Substitutions in a minibinder against a bacterial YCII-related domain-containing protein

The target is a bacterial YCII-related domain-containing protein, of which the sequence below may represent a single domain. The site is a largely helical surface, bordered by strand and loop residues.

Target sequence: MKLYILSVSYTKPFSVVETHFPAHVEWLQERYRSGMILAFAKKVPLTGGIVIAAATDLETLRGEIEKDPFVIGAVAAYDITEIEPTRINPRLLDFAQDRD

Starting minibinder, 77 residues: SEEEEEREEAEDARYEVTILAVEIKEALKDGDKERARRLFREFLRHYRKALRGMEGSEKLRRILEEYLKEFREALSQ

The two are predicted to dock like this:
């Protein structure tokens, strides 16, 4: 099992990209529940997103990315970087986990 | 500029309500109405801003309005 940083960049005007948000968010949430996606975030400013994903290998990961409605609709591009974390400070969870 | 900041705030709000909408649907499917109500309160905090500046996005606007209607109906009982 390997870990990846996905940098997602919008390649169309935002008004076009956001028409795909509902389907894209469903794609993200399904994989978040299964544990393939460990974190997802919007960039600031909102020009795309960052995803942290776990997959057996790059080929498997690319197969799932091809199912992303953003890719199918040609409104975003992915940049994939494999990582091996050296240290993860658990304070990271303070930034995103509590929505309420 | 002030116009750009307002547009970005509305765009951010639309992203947020979309995330919340999917989560509310999941909570309702799981029968977890308490969680669905908490998420819906957060959804409502962003909803008005999310509708601003949608002149070219009528399909998405209808989807967001349908979310509100669906969630009000599901959680009114």

Initially, the binder's first helix lies across target F21, P22 and V25, with salt bridges to target E18, R33, K42 and R99 around this nonpolar patch. Its third helix meets target E18 and P22. All structures and binding effects described here are predicted by computation, and none has been measured. Each trial modifies the incumbent, the best design so far, and is compared with it.

Trial 1. With E3A, the binder is predicted to bind much as before. Position 3, in the first helix, makes no lasting contact with the target as either glutamate or alanine. A salt bridge between binder E16 and target R99 disappears at no evident cost. The starting design remains the incumbent.

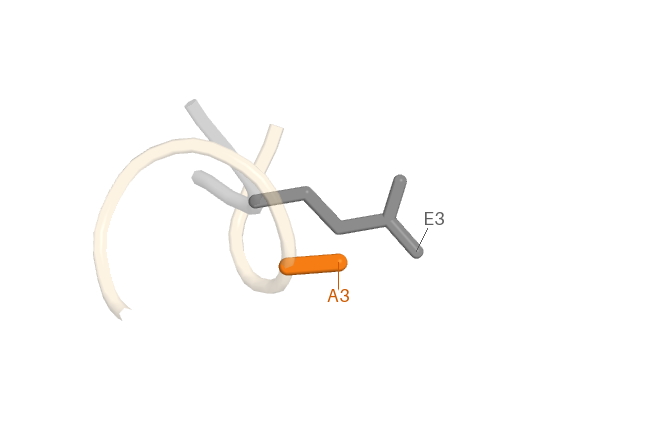
Binder substitution E3A, with the old side chain gray and the new one orange; target residues, blue in other close-ups, are too distant to be drawn. Here and below, any dashes link polar atoms that lie close in one sampled model; a bond that most other predictions lack is treated as absent in the text.

Trial 2. T18V gives a binder that is predicted to be tighter than the incumbent. Both side chains sit against target F21, P22 and V25. Valine has nearly the shape of threonine but carries a methyl in place of the hydroxyl, so the gain plausibly comes from no longer burying a polar group on a nonpolar surface. T18V is carried forward.

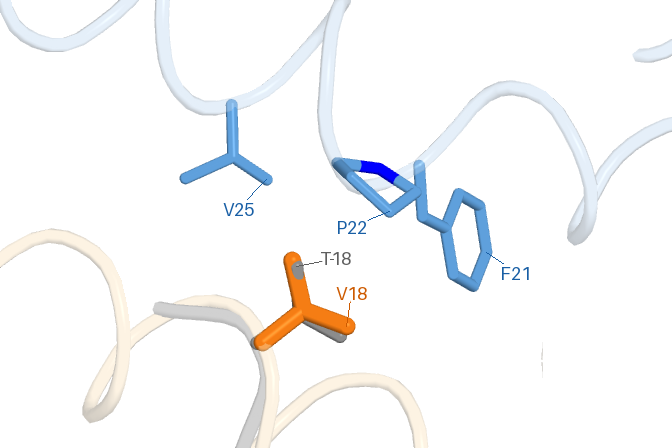
Binder T18V with target F21, P22 and V25.

Trial 3. The K25I+L60Q variant is compared with the incumbent, and its computed binding is far worse. Binder K25, in the first helix, forms a salt bridge with target E26, whereas isoleucine finds no stable partner. In the third helix, binder L60 rests on target E18 and P22; glutamine keeps E18 but trades P22 for T19. Either the lost charge pair or the lost nonpolar cover on the proline could be responsible. Neither substitution is kept.

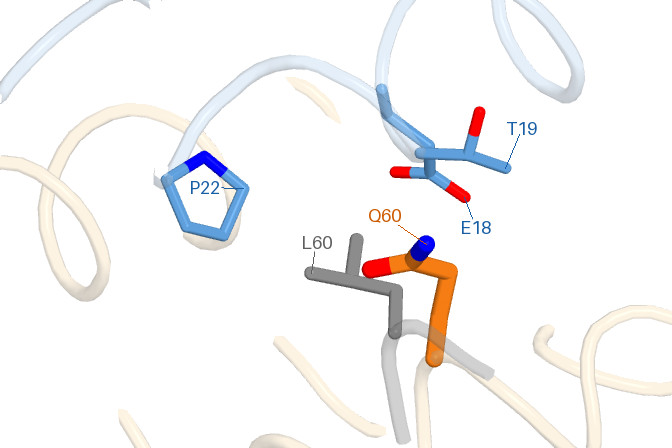
Binder L60Q with target E18, T19 and P22.

Trial 4. In the presence of Y15W+E23W, modelled binding is enhanced. Binder Y15 touches target F21 and K42, and the larger indole extends this footprint to target H24, V25 and L46. Further along the first helix, binder E23 only grazes target Q29, while tryptophan hydrogen bonds to it and lies against target Q97 and D98. Hydrogen bonds also appear from binder E26 to target Q29 and from binder S57 to target E18. Both rings probably bury more surface, although their contributions cannot be separated. Both are carried forward.

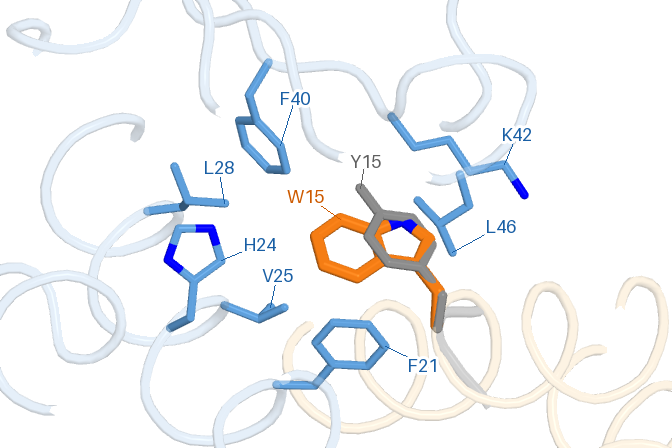
Binder Y15W with target F21, H24, V25, L28, F40, K42 and L46.

Trial 5. With V18I+I63Q, the binder is expected to hold the target less tightly. Isoleucine at position 18 meets target F21, P22 and V25 just as valine does, adding bulk but no new partner. Binder I63, in the third helix, rests on target P22, which the polar glutamine scarcely reaches. Binder I19 gains contact with target F40, but binder S57 loses its hydrogen bond to target E18. Crowding at position 18 and poorer cover of the proline are both possible causes. The incumbent stands.

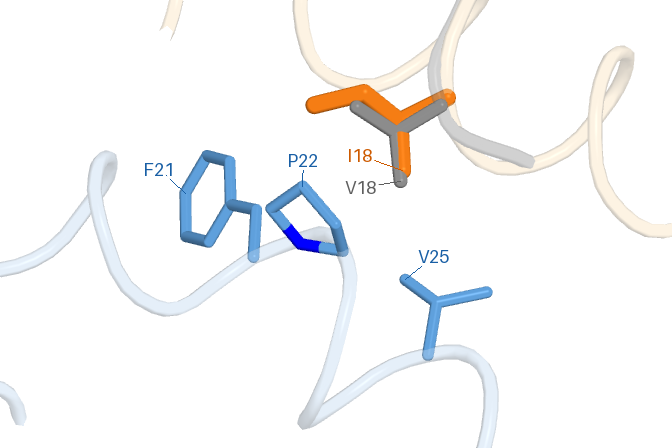
Binder V18I with target F21, P22 and V25.

Trial 6. For L60I+Y67F, the prediction is looser binding than the incumbent's. Isoleucine at position 60 keeps target E18 but loses P22, while position 67, also in the third helix, goes from brushing that proline to lying against it. Binder K59 gains contact with target T19, but binder W23 parts from target D98 and the bridge from binder K25 to target E26 breaks. The new contacts apparently do not offset these losses, and leucine's shape may matter as well as its hydrophobicity. The pair is dropped.

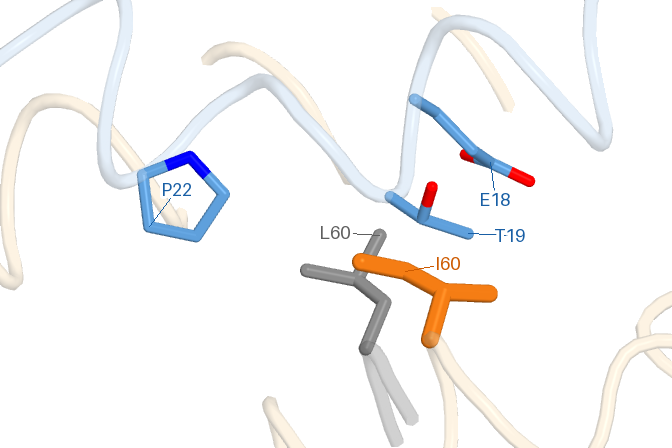
Binder L60I with target E18, T19 and P22.

Trial 7. The E11A+R14K variant is set against the incumbent, and its predicted binding is about equivalent. In the first helix, alanine touches target F14 as glutamate does, and lysine preserves arginine's packing and salt bridge with target E18. This suggests that position 11 needs no carboxylate and that either cation serves at position 14. New contacts from binder W15, I19 and K59 to target L28, F40 and T19, respectively, bring no clear net gain. The incumbent is unchanged.

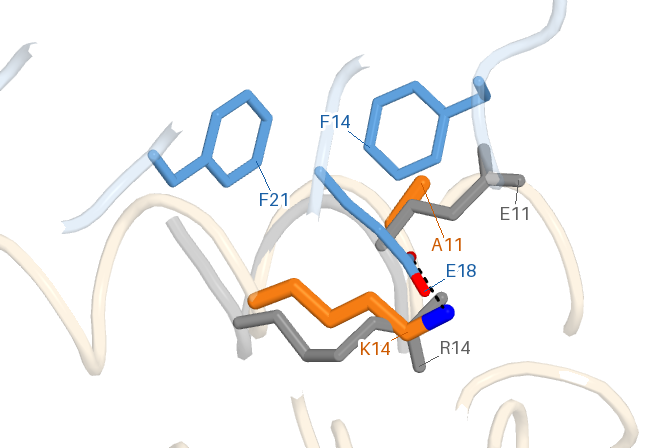
Binder E11A+R14K with target F14, E18 and F21.

Trial 8. In the presence of E26Q+L60R, predicted binding is greatly diminished. In the incumbent, binder E26 lies against and hydrogen bonds to target Q29, and binder L60 covers target E18 and P22. The variant cannot be placed reliably on the target, so there are no new contacts to explain the result. A long, charged arginine may fit poorly in the leucine's place, but its effect is not isolated. Neither substitution is retained.

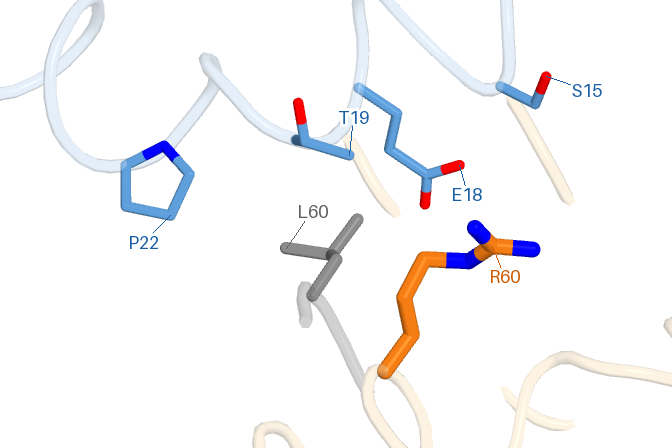
Binder L60R with target S15, E18, T19 and P22.

Trial 9. With Y67W, the binder is expected to bind about as well as before. Tyrosine only skims target P22, whereas the larger tryptophan settles against it. Binder V18, L60 and I63 already surround this proline, so further cover may have little to add. Tyrosine stays.

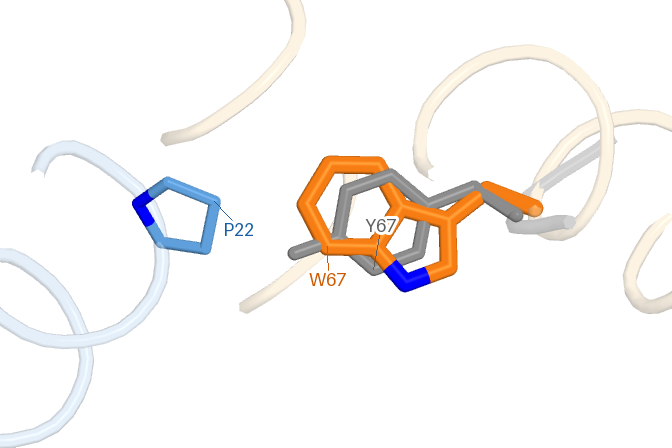
Binder Y67W with target P22.

Trial 10. D12V is essentially indistinguishable from the incumbent in computed binding. Binder D12, in the first helix, forms a salt bridge with target K42; valine gives this up and touches target L46 instead. The nonpolar contact may compensate for the charge pair, or neither may contribute much. The substitution is not adopted.

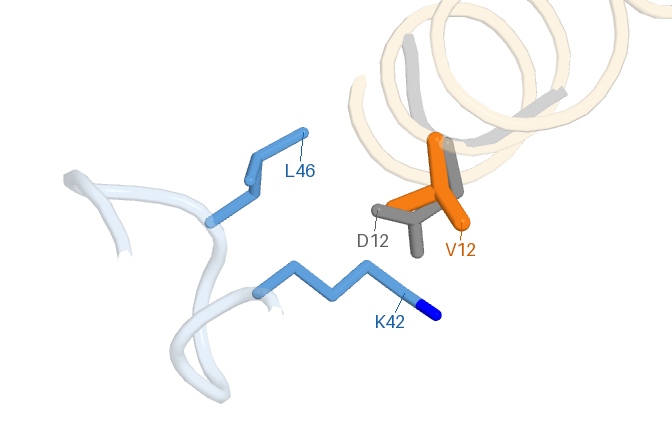
Binder D12V with target K42 and L46.

Trial 11. The W23E+S57V variant, assessed against the incumbent, has far worse predicted binding. Returning position 23 to glutamate removes the hydrogen bond to target Q29 and the packing against target Q97 and D98, leaving only a glancing contact with Q29. In the binder loop, valine touches target S15 but lacks the hydroxyl with which serine can bond to target E18. Binder E16 also loses its bridge to target K42, and binder E26 its hydrogen bond to target Q29, although binder I19 gains target F40. Losses at both ends of the interface probably contribute, and the pair is discarded.

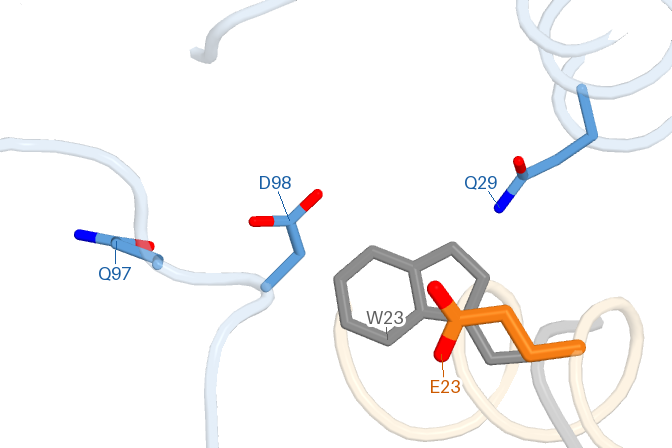
Binder W23E with target Q29, Q97 and D98.

Trial 12. In the presence of E26D, modelled binding appears unaffected. The shorter acid keeps the hydrogen bond to target Q29, shifts its packing from that residue to target R33, and forms a salt bridge with the arginine. Either carboxylate seems to suit this polar edge of the site. The binder retains E26.

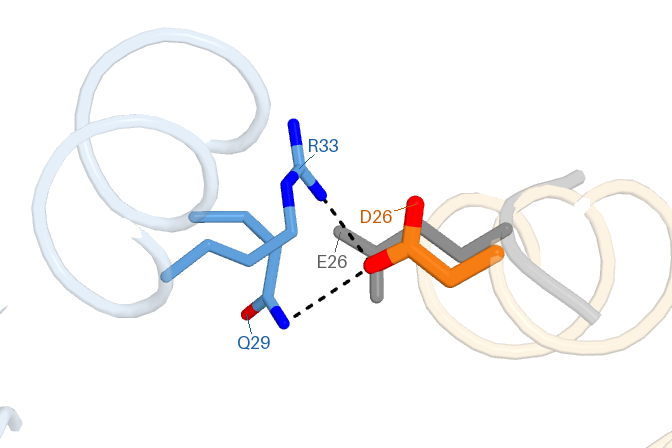
Binder E26D with target Q29 and R33.

Trial 13. With W15Y+I63W, the binder is predicted to bind less tightly. Tyrosine at position 15 keeps target F21, K42 and L46 but no longer reaches H24 and V25. Tryptophan at position 63 contacts target P22, as isoleucine does, and finds no further partner. The result is consistent with a benefit from the indole at position 15, though excess bulk at position 63 may also cost something. The incumbent stands.

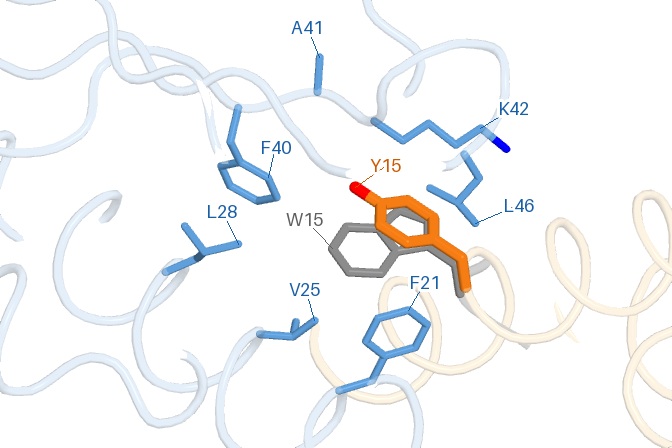
Binder W15Y with nearby target residues, including F21, V25, K42 and L46.

Trial 14. For D12S+I19V, the prediction is tighter binding than the incumbent's. Serine at position 12 gives up the salt bridge to target K42 and only brushes that residue and target L46. Valine at position 19, in the middle of the first helix, rests on target V25 as isoleucine does. These contacts do not explain the gain, and neither substitution can be credited alone. Both are carried forward.

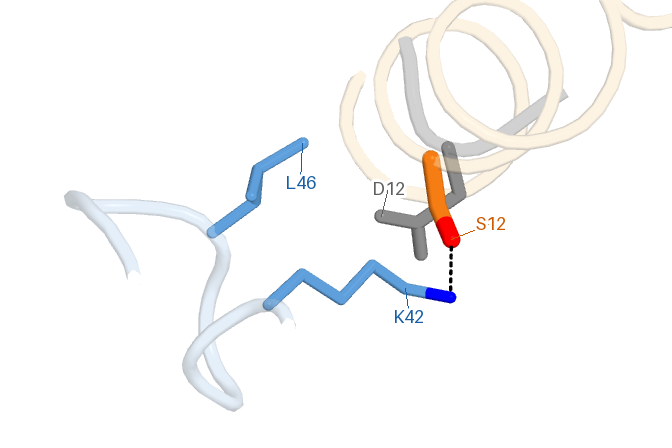
Binder D12S with target K42 and L46.

Trial 15. The E16L+E26K variant is compared with the incumbent, and its computed binding is much worse. Leucine at position 16 loses the salt bridge to target K42 and makes no stable contact in its place. Binder E26 hydrogen bonds to target Q29 and pairs with target R33, whereas lysine hardly meets the arginine and may be repelled by it. Also lost are the bridges from binder K25 and D30 to target E26 and R33, respectively, and the hydrogen bond from binder S57 to the backbone of target S15. Removing acids that face target cations seems to unsettle the wider polar network. Neither substitution is kept.

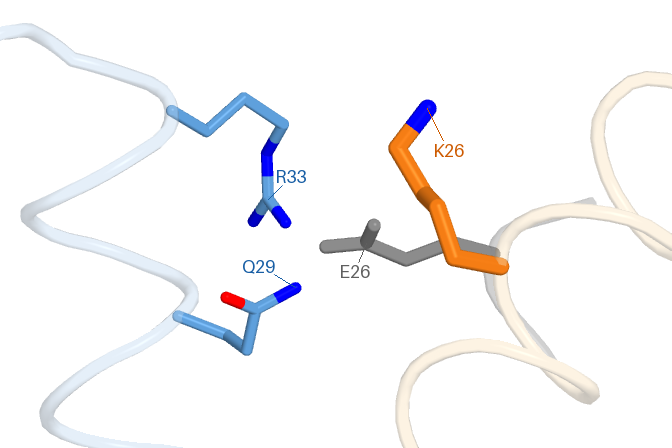
Binder E26K with target Q29 and R33.

Trial 16. In the presence of R14Y+V19F, predicted binding is sharply reduced. Tyrosine at position 14 lies against target F14, E18 and F21 and bonds to the E18 backbone, but forfeits the salt bridge. Phenylalanine at position 19 extends from target V25 to L28 and F40, and binder E16, L20 and W23 pick up target R99. Meanwhile, binder W15 loses target H24 and V25, and binder V18 loses target P22. The added rings may displace the helix from its central packing, a cost that new contacts would not necessarily repay. The pair is dropped.

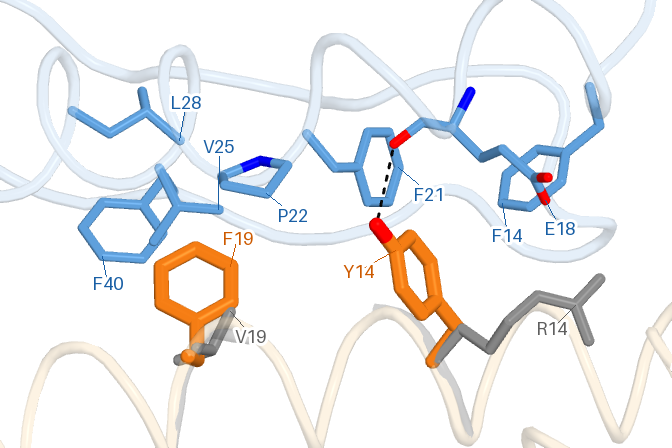
Binder R14Y+V19F with target F14, E18, F21, P22, V25, L28 and F40.

Trial 17. With V18Y+K25H, the binder is expected to bind far less tightly. Tyrosine at position 18 keeps target F21 and P22 but loses V25, and histidine fails to replace the lysine's bridge to target E26. Binder S57 comes away from target S15 and E18, while binder L60 gains target T19. The tyrosine is plausibly too large for the space that valine fills, although the missing salt bridge may contribute as well. The incumbent is retained.

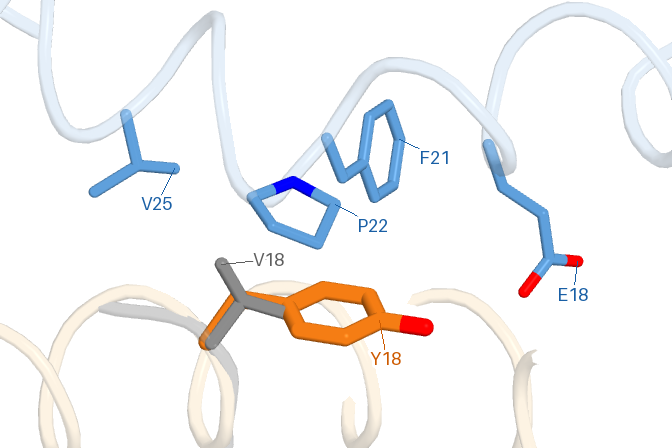
Binder V18Y with target E18, F21, P22 and V25.

The best design is that of trial 14. It carries D12S+Y15W+T18V+I19V+E23W and is predicted to bind far better than the starting design, with a confidently modelled interface.

Final sequence: SEEEEEREEAESARWEVVVLAVWIKEALKDGDKERARRLFREFLRHYRKALRGMEGSEKLRRILEEYLKEFREALSQ

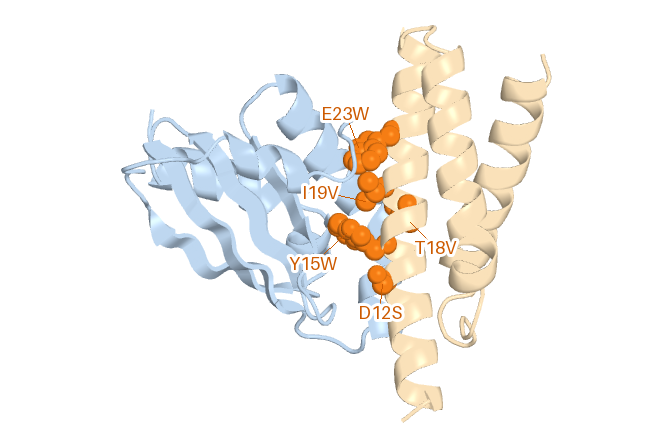
The final complex, with the target pale blue, the binder pale orange and the side chains that differ from the start shown as orange spheres.

The predictions favor a closely fitted nonpolar center over target F21, P22 and V25, with compact side chains at binder positions 18, 19 and 22. Valine at 18 has the most direct support; valine at 19 is part of a paired gain, and valine at 22 is never varied. Tryptophans are favored on either side, at binder position 15 toward target H24, V25 and K42, and at position 23 toward target Q29 and D98. In the third helix, the preferred designs keep binder L60 and I63 against target P22.

Around this center, the predictions favor complementary polar groups: arginine or lysine at binder position 14 and serine at 57 for target E18, glutamate at 16 for target K42, lysine at 25 for target E26, and either acid at 26 for target Q29 and R33. Binder positions 3, 11, 12 and 67 tolerate some change. The changes to avoid, all inferred from paired substitutions, are aromatic bulk at 18 or 19, polar or differently shaped side chains at 60 or 63, and loss of the charges at 14, 16, 25 and 26 or the hydroxyl at 57.